The starting design was an antibody Fv that sat against bacterial thioredoxin, its VH CDR-H3 lying along the target's surface loops.

Target sequence: MSAEESAVKAVDGGSFAAAVIERSAQLPVLVDFWAEWCGPCKAVAPVLEELAARHAGKLEVVKLDVDASRDCAVEHAITGIPTVILFKDGQPVARETGALPLEQYAALVQPHLS

Starting design: VH: QVQLVQSGAEVKKPGSSVKVSCKASGGSLSKYLVSWVRQAPGQGLEWMGWIVPIWGSTNYAQKFQGRVIITADESSNTAYMELNSLKSEDTAVYYCAKIKLRYSGNVMILTENGLDIWGQGTMVTVSS VL: DIVLTQTPLSLPVSLGDQASISCRSSQSLLYSNGNNYLHWYLQKPGQSPKLLIYKASNRYSGVPDRFSGSGSGTDFTLKISRVEAEDLGVYFCSQFSLLQPMTFGAGTKLELK

Computed backbone of the complex, before any changes:
């Protein structure tokens, strides 16, 4: 893990339209809303990395720092973190709050793949 | 049972700075968000910013960005608000207020129940 | 910033009257968890503000049941069923979130006729 690049890439409010909304027309995009000061968010980060790796080519996982992109977090009604929202064809299709086990994230995204 | 006691009134000249203290008793500041709110004579309430000492995070109202510094000192259980480059319109009562940080299981809650305990206020008068 | 507009700004009453204060938000305060993050404070003369109602309708500890809050989304109301002398002062609505600047309404002064 030390020198390898993360499968989960960062997005912000400025890149959201292209990296999430437009991208989700090609491949579903799961957005992890998080913050550096959020212990549960950091604890779940490895789980979301594994989810991304397991679904390579079928799902894209990105993360958005709610402290750095507050307007974007407000627009998506984020009231607790971590929160994931799955986008497909420009629309939110699934949402879950809390640091969950891998298989619960897998179950969340599975109905929306292909 | 949690109390917030603020430092005493101050008279300042334009262009100077003021640093108001807010000492907590009945609990550690690390369990709280501490917010600073001011009220000019005969006016409403105006939010200045907050600090969460355990996160080391601050948030300042745009109006005060660059002039306000909010800090906390764990060893003295005291929060501070420093306002620089004072003007006569900064004449106001300055309040500290707090709310306990909330978690629900493994979720950090970002929306809060309002500021439940307020300090007594510190009058700062800016005059020539 | 979320703007909160209170009406009326001054509310003269007689003791025993029913009083009603309105707060309108420039944006919905109803969140996906079903809660409205709108709060009410009372500031009595010469005192610090005190939390009265949180999340639109919940009375804070020690607040008499003659105070009630209602509303959702953008429109909120604070009611006092029978005004007592200790209720006189300025009422503020407020919204608070870790992600946005905290804002207050301009206040409603409840005062004797």
């Amino acid at each position: 893990m030390s020198a390898e690049e993360s499968a989960v890439k960062a997005v912000d409010g400025g890149s959201f339209a292209a990296a999430v909304i437009e991208r989700s027309a090609q491949l579903p995009v799961l957005v992890d809303f998080w913050a550096e000061w959020c212990g549960p968010c950091k604890a779940v980060a490895p789980v979301l990395e594994e989810l991304a790796a397991r679904h390579a080519g079928k799902l894209e996982v990105v993360k958005l720092d709610v402290d750095a992109s507050r307007d974007c977090a407000v627009e998506h009604a984020i009231t607790g973190i971590p929160t994931v929202i799955l986008f497909k064809d420009g629309q939110p299709v699934a949402r879950e709050t809390g640091a969950l086990p891998l298989e619960q994230y897998a179950a969340l995204v599975q109905p929306h793949l292909s | 049972q949690v109390q917030l006691v603020q430092s005493g009134a101050e008279v300042k000249k334009p262009g100077s700075s003021v640093k108001v203290s807010c000492k907590a008793s009945g609990g550690s500041l690390s369990k709280y968000l501490v917010s600073w709110v001011r009220q000019a004579p005969g006016q409403g309430l105006e939010w200045m910013g907050w600090i969460v000492p355990i996160w080391g995070s601050t948030n300042y109202a745009q109006k005060f960005q660059g002039r306000v510094i909010i800090t906390a000192d764990e060893s003295s259980n005291t929060a501070y608000m420093e306002l620089n480059s004072l003007k006569s319109e900064d004449t106001a009562v300055y309040y500290c207020a707090k709310i306990k940080l909330r978690y629900s299981g493994n979720v950090m809650i970002l929306t809060e129940n309002g500021l439940d305990i307020w300090g007594q206020g510190t009058m700062v008068t800016v005059s020539s | 910033d979320i703007v909160l507009t209170q009406t009326p700004l001054s509310l003269p009453v007689s003791l025993g009257d029913q009083a009603s204060i309105s707060c309108r938000s420039s944006q919905s305060l109803l969140y996906s968890n079903g809660n409205n993050y709108l709060h009410w404070y009372l500031q009595k003369p010469g005192q610090s503000p005190k939390l009265l109602i949180y999340k639109a309708s919940n009375r804070y500890s020690g607040v008499p049941d003659r105070f009630s809050g209602s509303g959702s989304g953008t429109d909120f109301t604070l009611k006092i069923s029978r005004v007592e002398a200790e209720d006189l002062g300025v009422y503020f609505c407020s919204q608070f979130s870790l992600l946005q600047p905290m804002t207050f309404g301009a206040g409603t002064k409840l005062e004797l006729k």

The structures and binding outcomes here are predictions, with no experimental measurements behind them. Numbering is sequential along each chain; binder residues are marked VH or VL, and unmarked residues belong to the target.

VH Met108 and VH Leu110 made backbone hydrogen bonds with Ile81 and Thr79, respectively, and joined VH Trp55 around the target's Trp37. VH Val107 rested on Gly80 and Thr97, VH Asn106 hydrogen-bonded to Ala99, and VH Asn59 to Arg70. VL Tyr31 and VL Leu99 met Thr79 and Val66. This design was the initial running best.

The variant with VH serine 57 to glycine and VH threonine 111 to leucine, modelled with the target, seemed a stronger binder. VH position 57 still grazed Trp37, and VH position 111 still lay against Thr79. Leucine may offer more nonpolar surface, but neither replacement was isolated. Both were carried forward.

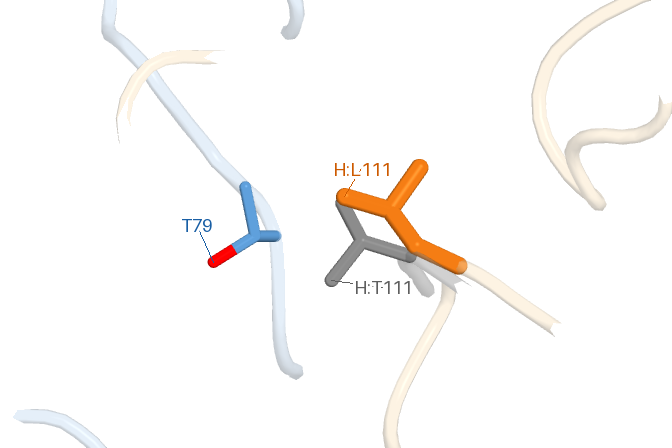
VH threonine 111 to leucine beside Thr79, with the old side chain gray, the new orange and the target blue. Throughout, dashed lines are the polar contacts of just the one model drawn; the text goes by what most predictions agree on, which may be fewer bonds.

VH asparagine 106 to tyrosine with VL leucine 99 to histidine was predicted to bind far more loosely than the running best. The asparagine had contacted Gly98 and Ala99, and the leucine Val66 and Arg70. Rings may fit these sites poorly, though no reliable pose emerged to show it.

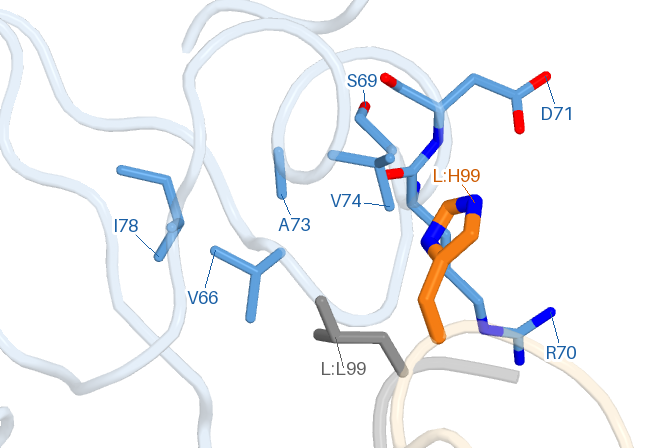
VL leucine 99 to histidine near Val66 and Arg70, laid onto the earlier pose.

The variant combining VH leucine 111 to serine and VL methionine 102 to isoleucine was expected to show much weaker binding. Its placement was uncertain. Small, polar serine may have sacrificed packing against Thr79, while the methionine, without lasting target contacts, may have supported the Fv itself.

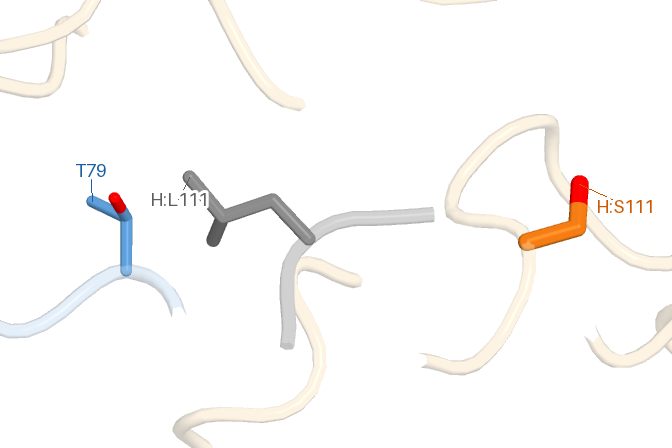
VH leucine 111 to serine beside Thr79, laid onto the earlier pose.

With VH tryptophan 55 to tyrosine and VH methionine 108 to phenylalanine, predicted binding worsened. Both original residues had leaned on Trp37. A rigid ring replacing flexible methionine could crowd the backbone bond to Ile81, but the pose was too uncertain to tell.

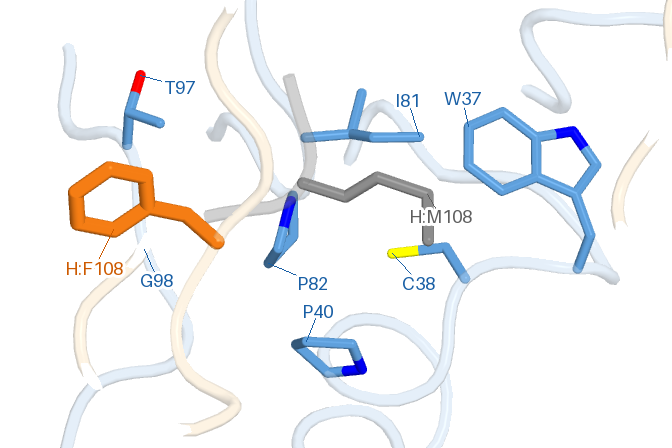
VH methionine 108 to phenylalanine near Trp37, Cys38 and Ile81.

With VH tryptophan 55 to phenylalanine introduced, computed affinity held steady. The smaller ring kept Trp37 and Gly39 and added Cys38, while VH Asn106 gained a backbone-to-backbone bond with Ala99. One nonpolar ring apparently sufficed, but the running best stayed unchanged.

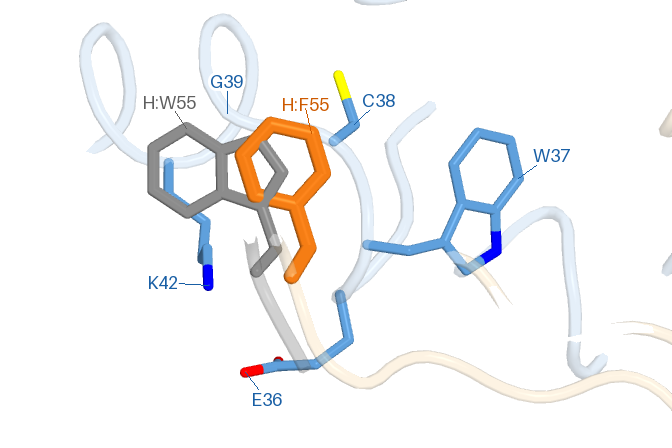
VH tryptophan 55 to phenylalanine beside Trp37, Cys38 and Gly39.

Modelled in complex, the variant with VH isoleucine 109 to serine and VH leucine 110 to tyrosine seemed a weaker binder. The isoleucine had only brushed the target, whereas the leucine had nestled among Trp37, Thr79, Gly80 and Ile81. Tyrosine may be too bulky there, although no dependable pose confirmed this.

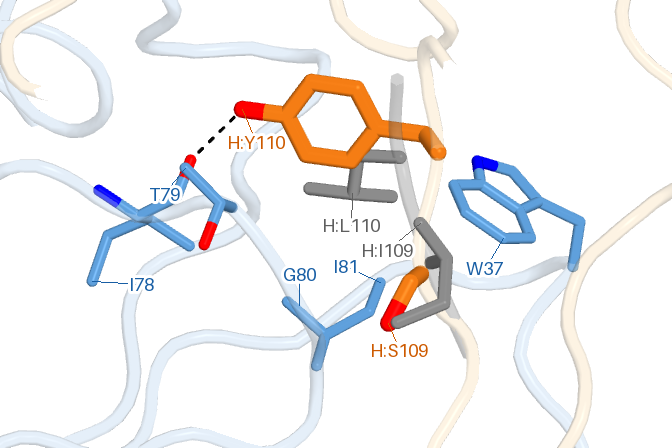
VH isoleucine 109 to serine and VH leucine 110 to tyrosine near Trp37, Thr79 and Ile81.

VH asparagine 59 to proline with VL serine 32 to arginine gave a looser predicted complex than the running best. The asparagine had skimmed Asp67 and Arg70, and the serine Ala77 and Thr79. Such light contacts, and an unresolved new pose, left the decline unexplained.

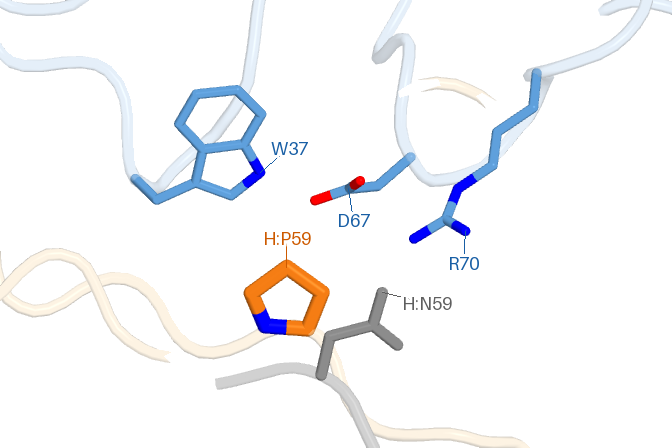
VH asparagine 59 to proline near Trp37, Asp67 and Arg70.

The VH methionine 108 to valine variant was expected to bind more strongly than the running best. Valine kept the Trp37 contact and Ile81 backbone bond while trading Cys38 for Pro40. VH Trp55 also reached Pro40, VL Tyr31 reached Val74, and VH Asn106 paired backbones with Ala99. Compact, beta-branched valine favors an extended backbone and may have allowed closer seating. It was kept.

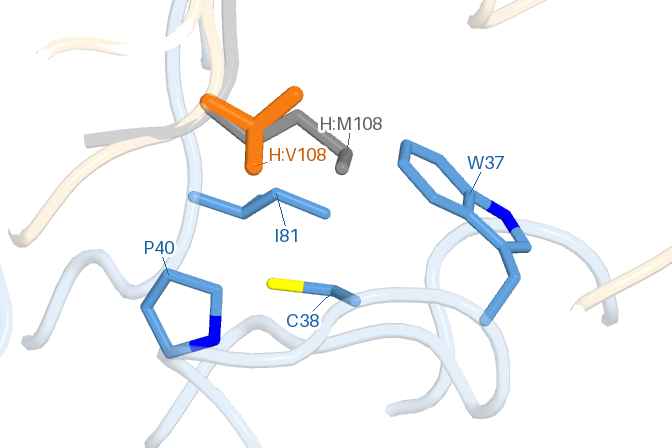
VH methionine 108 to valine among Trp37, Cys38, Pro40 and Ile81.

With VH serine 30 to asparagine and VH serine 104 to aspartate, modelled binding improved. Neither position touched the target consistently before or after, and VL Tyr31 lost Val74, so the contacts did not explain the gain. Both replacements joined the running best.

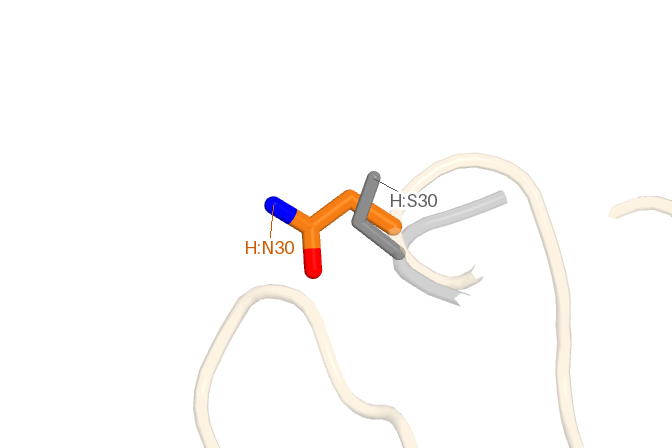
VH serine 30 to asparagine, with no target residue close enough to draw.

After VH tryptophan 55 to serine and VH isoleucine 109 to histidine, predicted affinity fell sharply. Tryptophan had covered Trp37 through Pro40, but serine reached only Trp37. Histidine, like isoleucine, merely grazed Thr79 and Gly80. Losing the aromatic surface was the likelier cause, and new contacts elsewhere did not compensate.

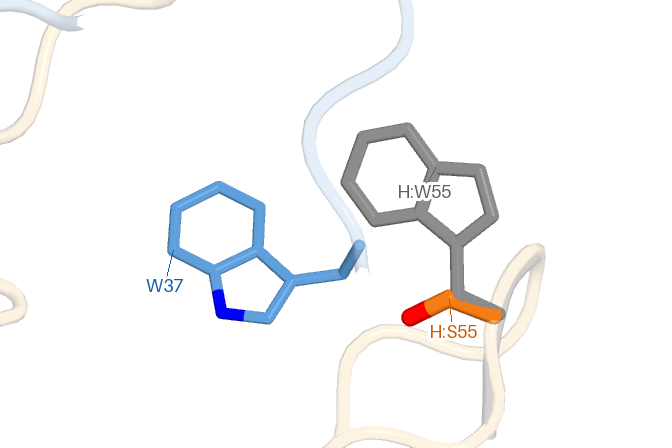
VH tryptophan 55 to serine beside Trp37, with the old binder laid onto the new pose.

The variant with VH glycine 57 to serine and VL leucine 98 to methionine appeared a weaker binder when modelled. Serine added packing and a hydrogen bond to Trp37, and methionine retained its predecessor's Trp37 contact. However, VH Asn59 lost a hydrogen bond to Asp67, suggesting that a local gain disturbed its surroundings.

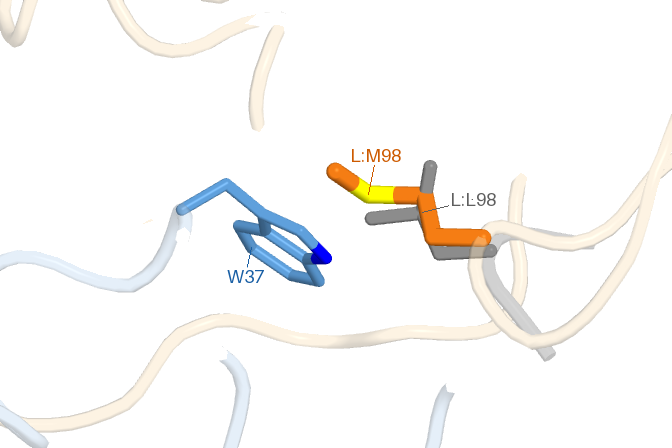
VL leucine 98 to methionine beside Trp37.

VH tryptophan 55 to tyrosine with VH tyrosine 103 to phenylalanine was computed to bind far more loosely. The new tyrosine held Gly39 and Pro40 but lost Trp37 and Cys38. The phenylalanine left Pro40, and VH Asn106 lost contacts with Gly98 and Ala99. Adding a hydroxyl at one site or removing it at the other may have shifted the rings.

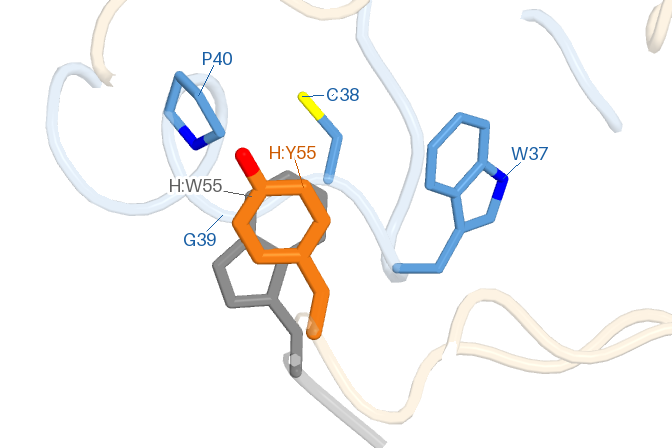
VH tryptophan 55 to tyrosine beside Trp37 through Pro40.

The variant with VH tyrosine 103 to isoleucine and VL proline 101 to glutamate was expected to bind much more weakly. Isoleucine lost the Pro40 contact, and glutamate scarcely reached Arg70, against which proline had rested. An opposite charge near that arginine apparently could not make up for the lost packing.

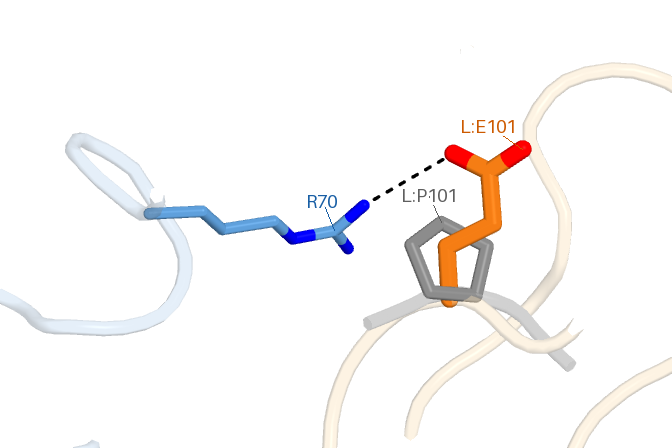
VL proline 101 to glutamate beside Arg70.

With VH threonine 58 to valine and VL leucine 98 to aspartate, predicted binding worsened greatly. The threonine had only skirted Trp37, while the leucine had pressed against it. Burying a charge beside that indole would probably be costly, though the variant could not be placed reliably.

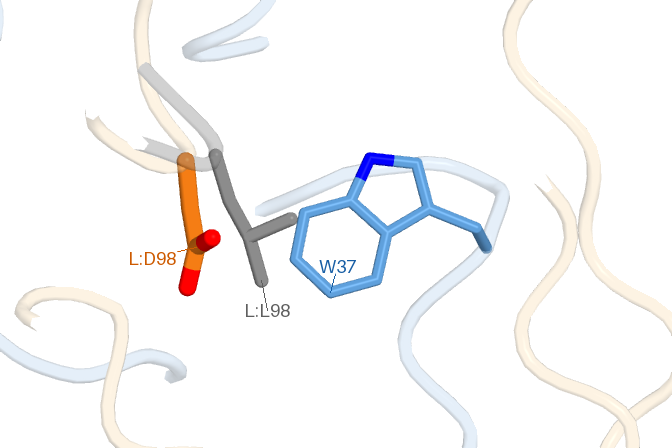
VL leucine 98 to aspartate beside Trp37.

With VH isoleucine 109 to aspartate introduced, modelled affinity stayed about level. Both side chains barely reached Thr79 and Gly80, which may explain why charge was tolerated. VH Asn59 gained a bond to Arg70 while VL Ser32 lost Ala77. The replacement was not kept.

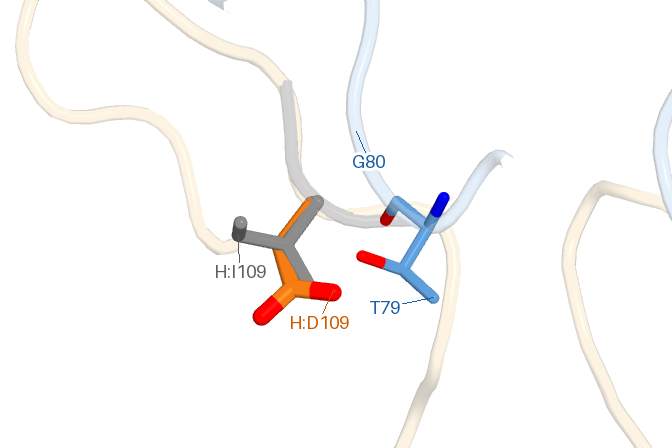
VH isoleucine 109 to aspartate beside Thr79 and Gly80.

The variant with VH tyrosine 103 to glutamate and VH isoleucine 109 to leucine, once modelled, seemed a far weaker binder. Glutamate lost Pro40, VH Trp55 lost Trp37, and contacts with Asp67 and Ala77 disappeared. Because VH position 109 remained peripheral and had tolerated aspartate, removing the tyrosine was the likelier cause.

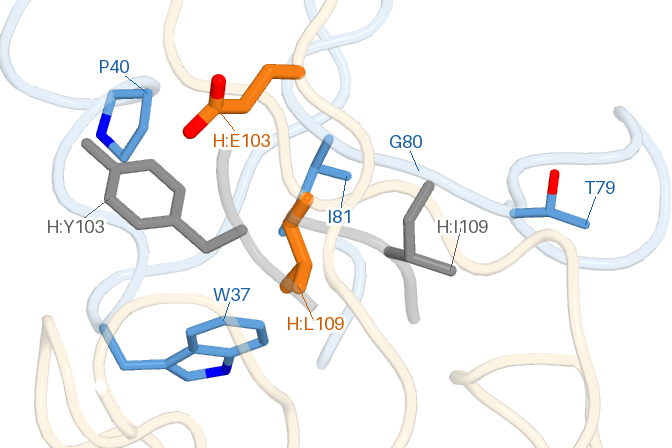
VH tyrosine 103 to glutamate and VH isoleucine 109 to leucine near Pro40, Thr79 and Gly80.

VH tryptophan 55 to phenylalanine with VL serine 97 to threonine was predicted to bind more tightly than the running best. Phenylalanine preserved contact with Trp37 through Pro40, VL position 97 still made no consistent contact, and VH Asn106 lost some contacts with Gly98 and Ala99. None of this explained the gain. Phenylalanine alone had been neutral, but in an earlier background, so credit remained with the pair. Both were kept.

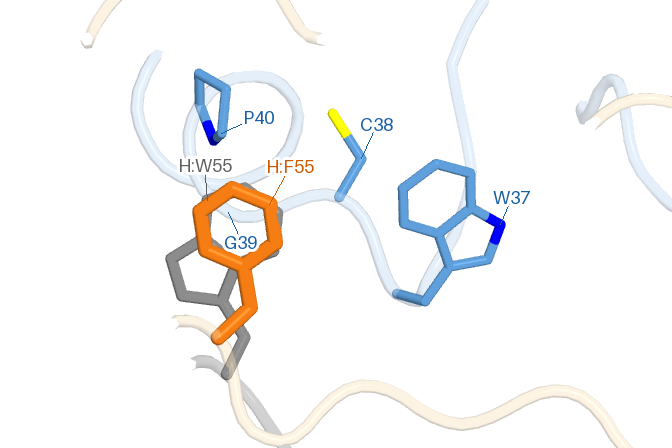
VH tryptophan 55 to phenylalanine beside Trp37 through Pro40.

That variant was the overall best, with a confidently modelled interface and far better predicted binding than the start. It carried VH Asn30, Phe55, Gly57, Asp104, Val108 and Leu111, plus VL Thr97.

Final design: VH: QVQLVQSGAEVKKPGSSVKVSCKASGGSLNKYLVSWVRQAPGQGLEWMGWIVPIFGGTNYAQKFQGRVIITADESSNTAYMELNSLKSEDTAVYYCAKIKLRYDGNVVILLENGLDIWGQGTMVTVSS VL: DIVLTQTPLSLPVSLGDQASISCRSSQSLLYSNGNNYLHWYLQKPGQSPKLLIYKASNRYSGVPDRFSGSGSGTDFTLKISRVEAEDLGVYFCSQFTLLQPMTFGAGTKLELK

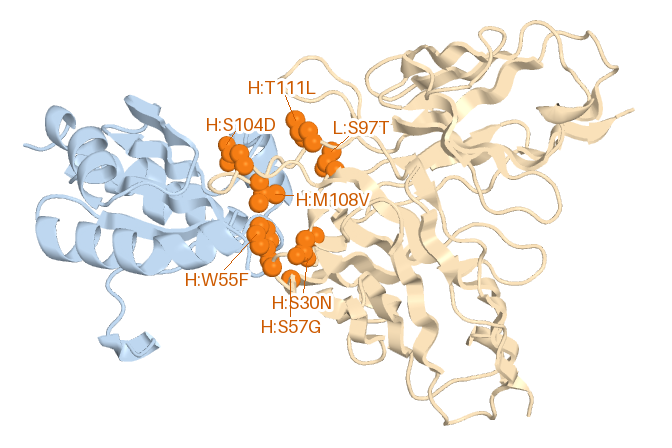
The final complex, with the target pale blue, the binder pale orange and side chains differing from the start as orange spheres.

The predictions favored surrounding the target's Trp37 with nonpolar side chains: VH Trp50, Val52, Phe55, Val108 and Leu110, together with VL Leu98. VH position 55 did best with phenylalanine or tryptophan, and VH position 103 with tyrosine against Pro40. Compact VH Val108 and aliphatic VH Leu110 held the backbone bonds to Ile81 and Thr79, with VH Leu111 alongside. At the edges, the favored design kept VH Asn59 bonded to Asp67, VH Asn106 to Ala99, VL Leu99 against Val66 and VL Pro101 against Arg70, while VH position 109 tolerated a charge.

The warnings came from paired replacements and were therefore less certain. The predictions disfavored serine or tyrosine at VH 55, aromatic rings at VH 108 or 110, giving up VH Tyr103, and polar or charged side chains in place of nonpolar packing at VH 111 and VL 98, 99 and 101.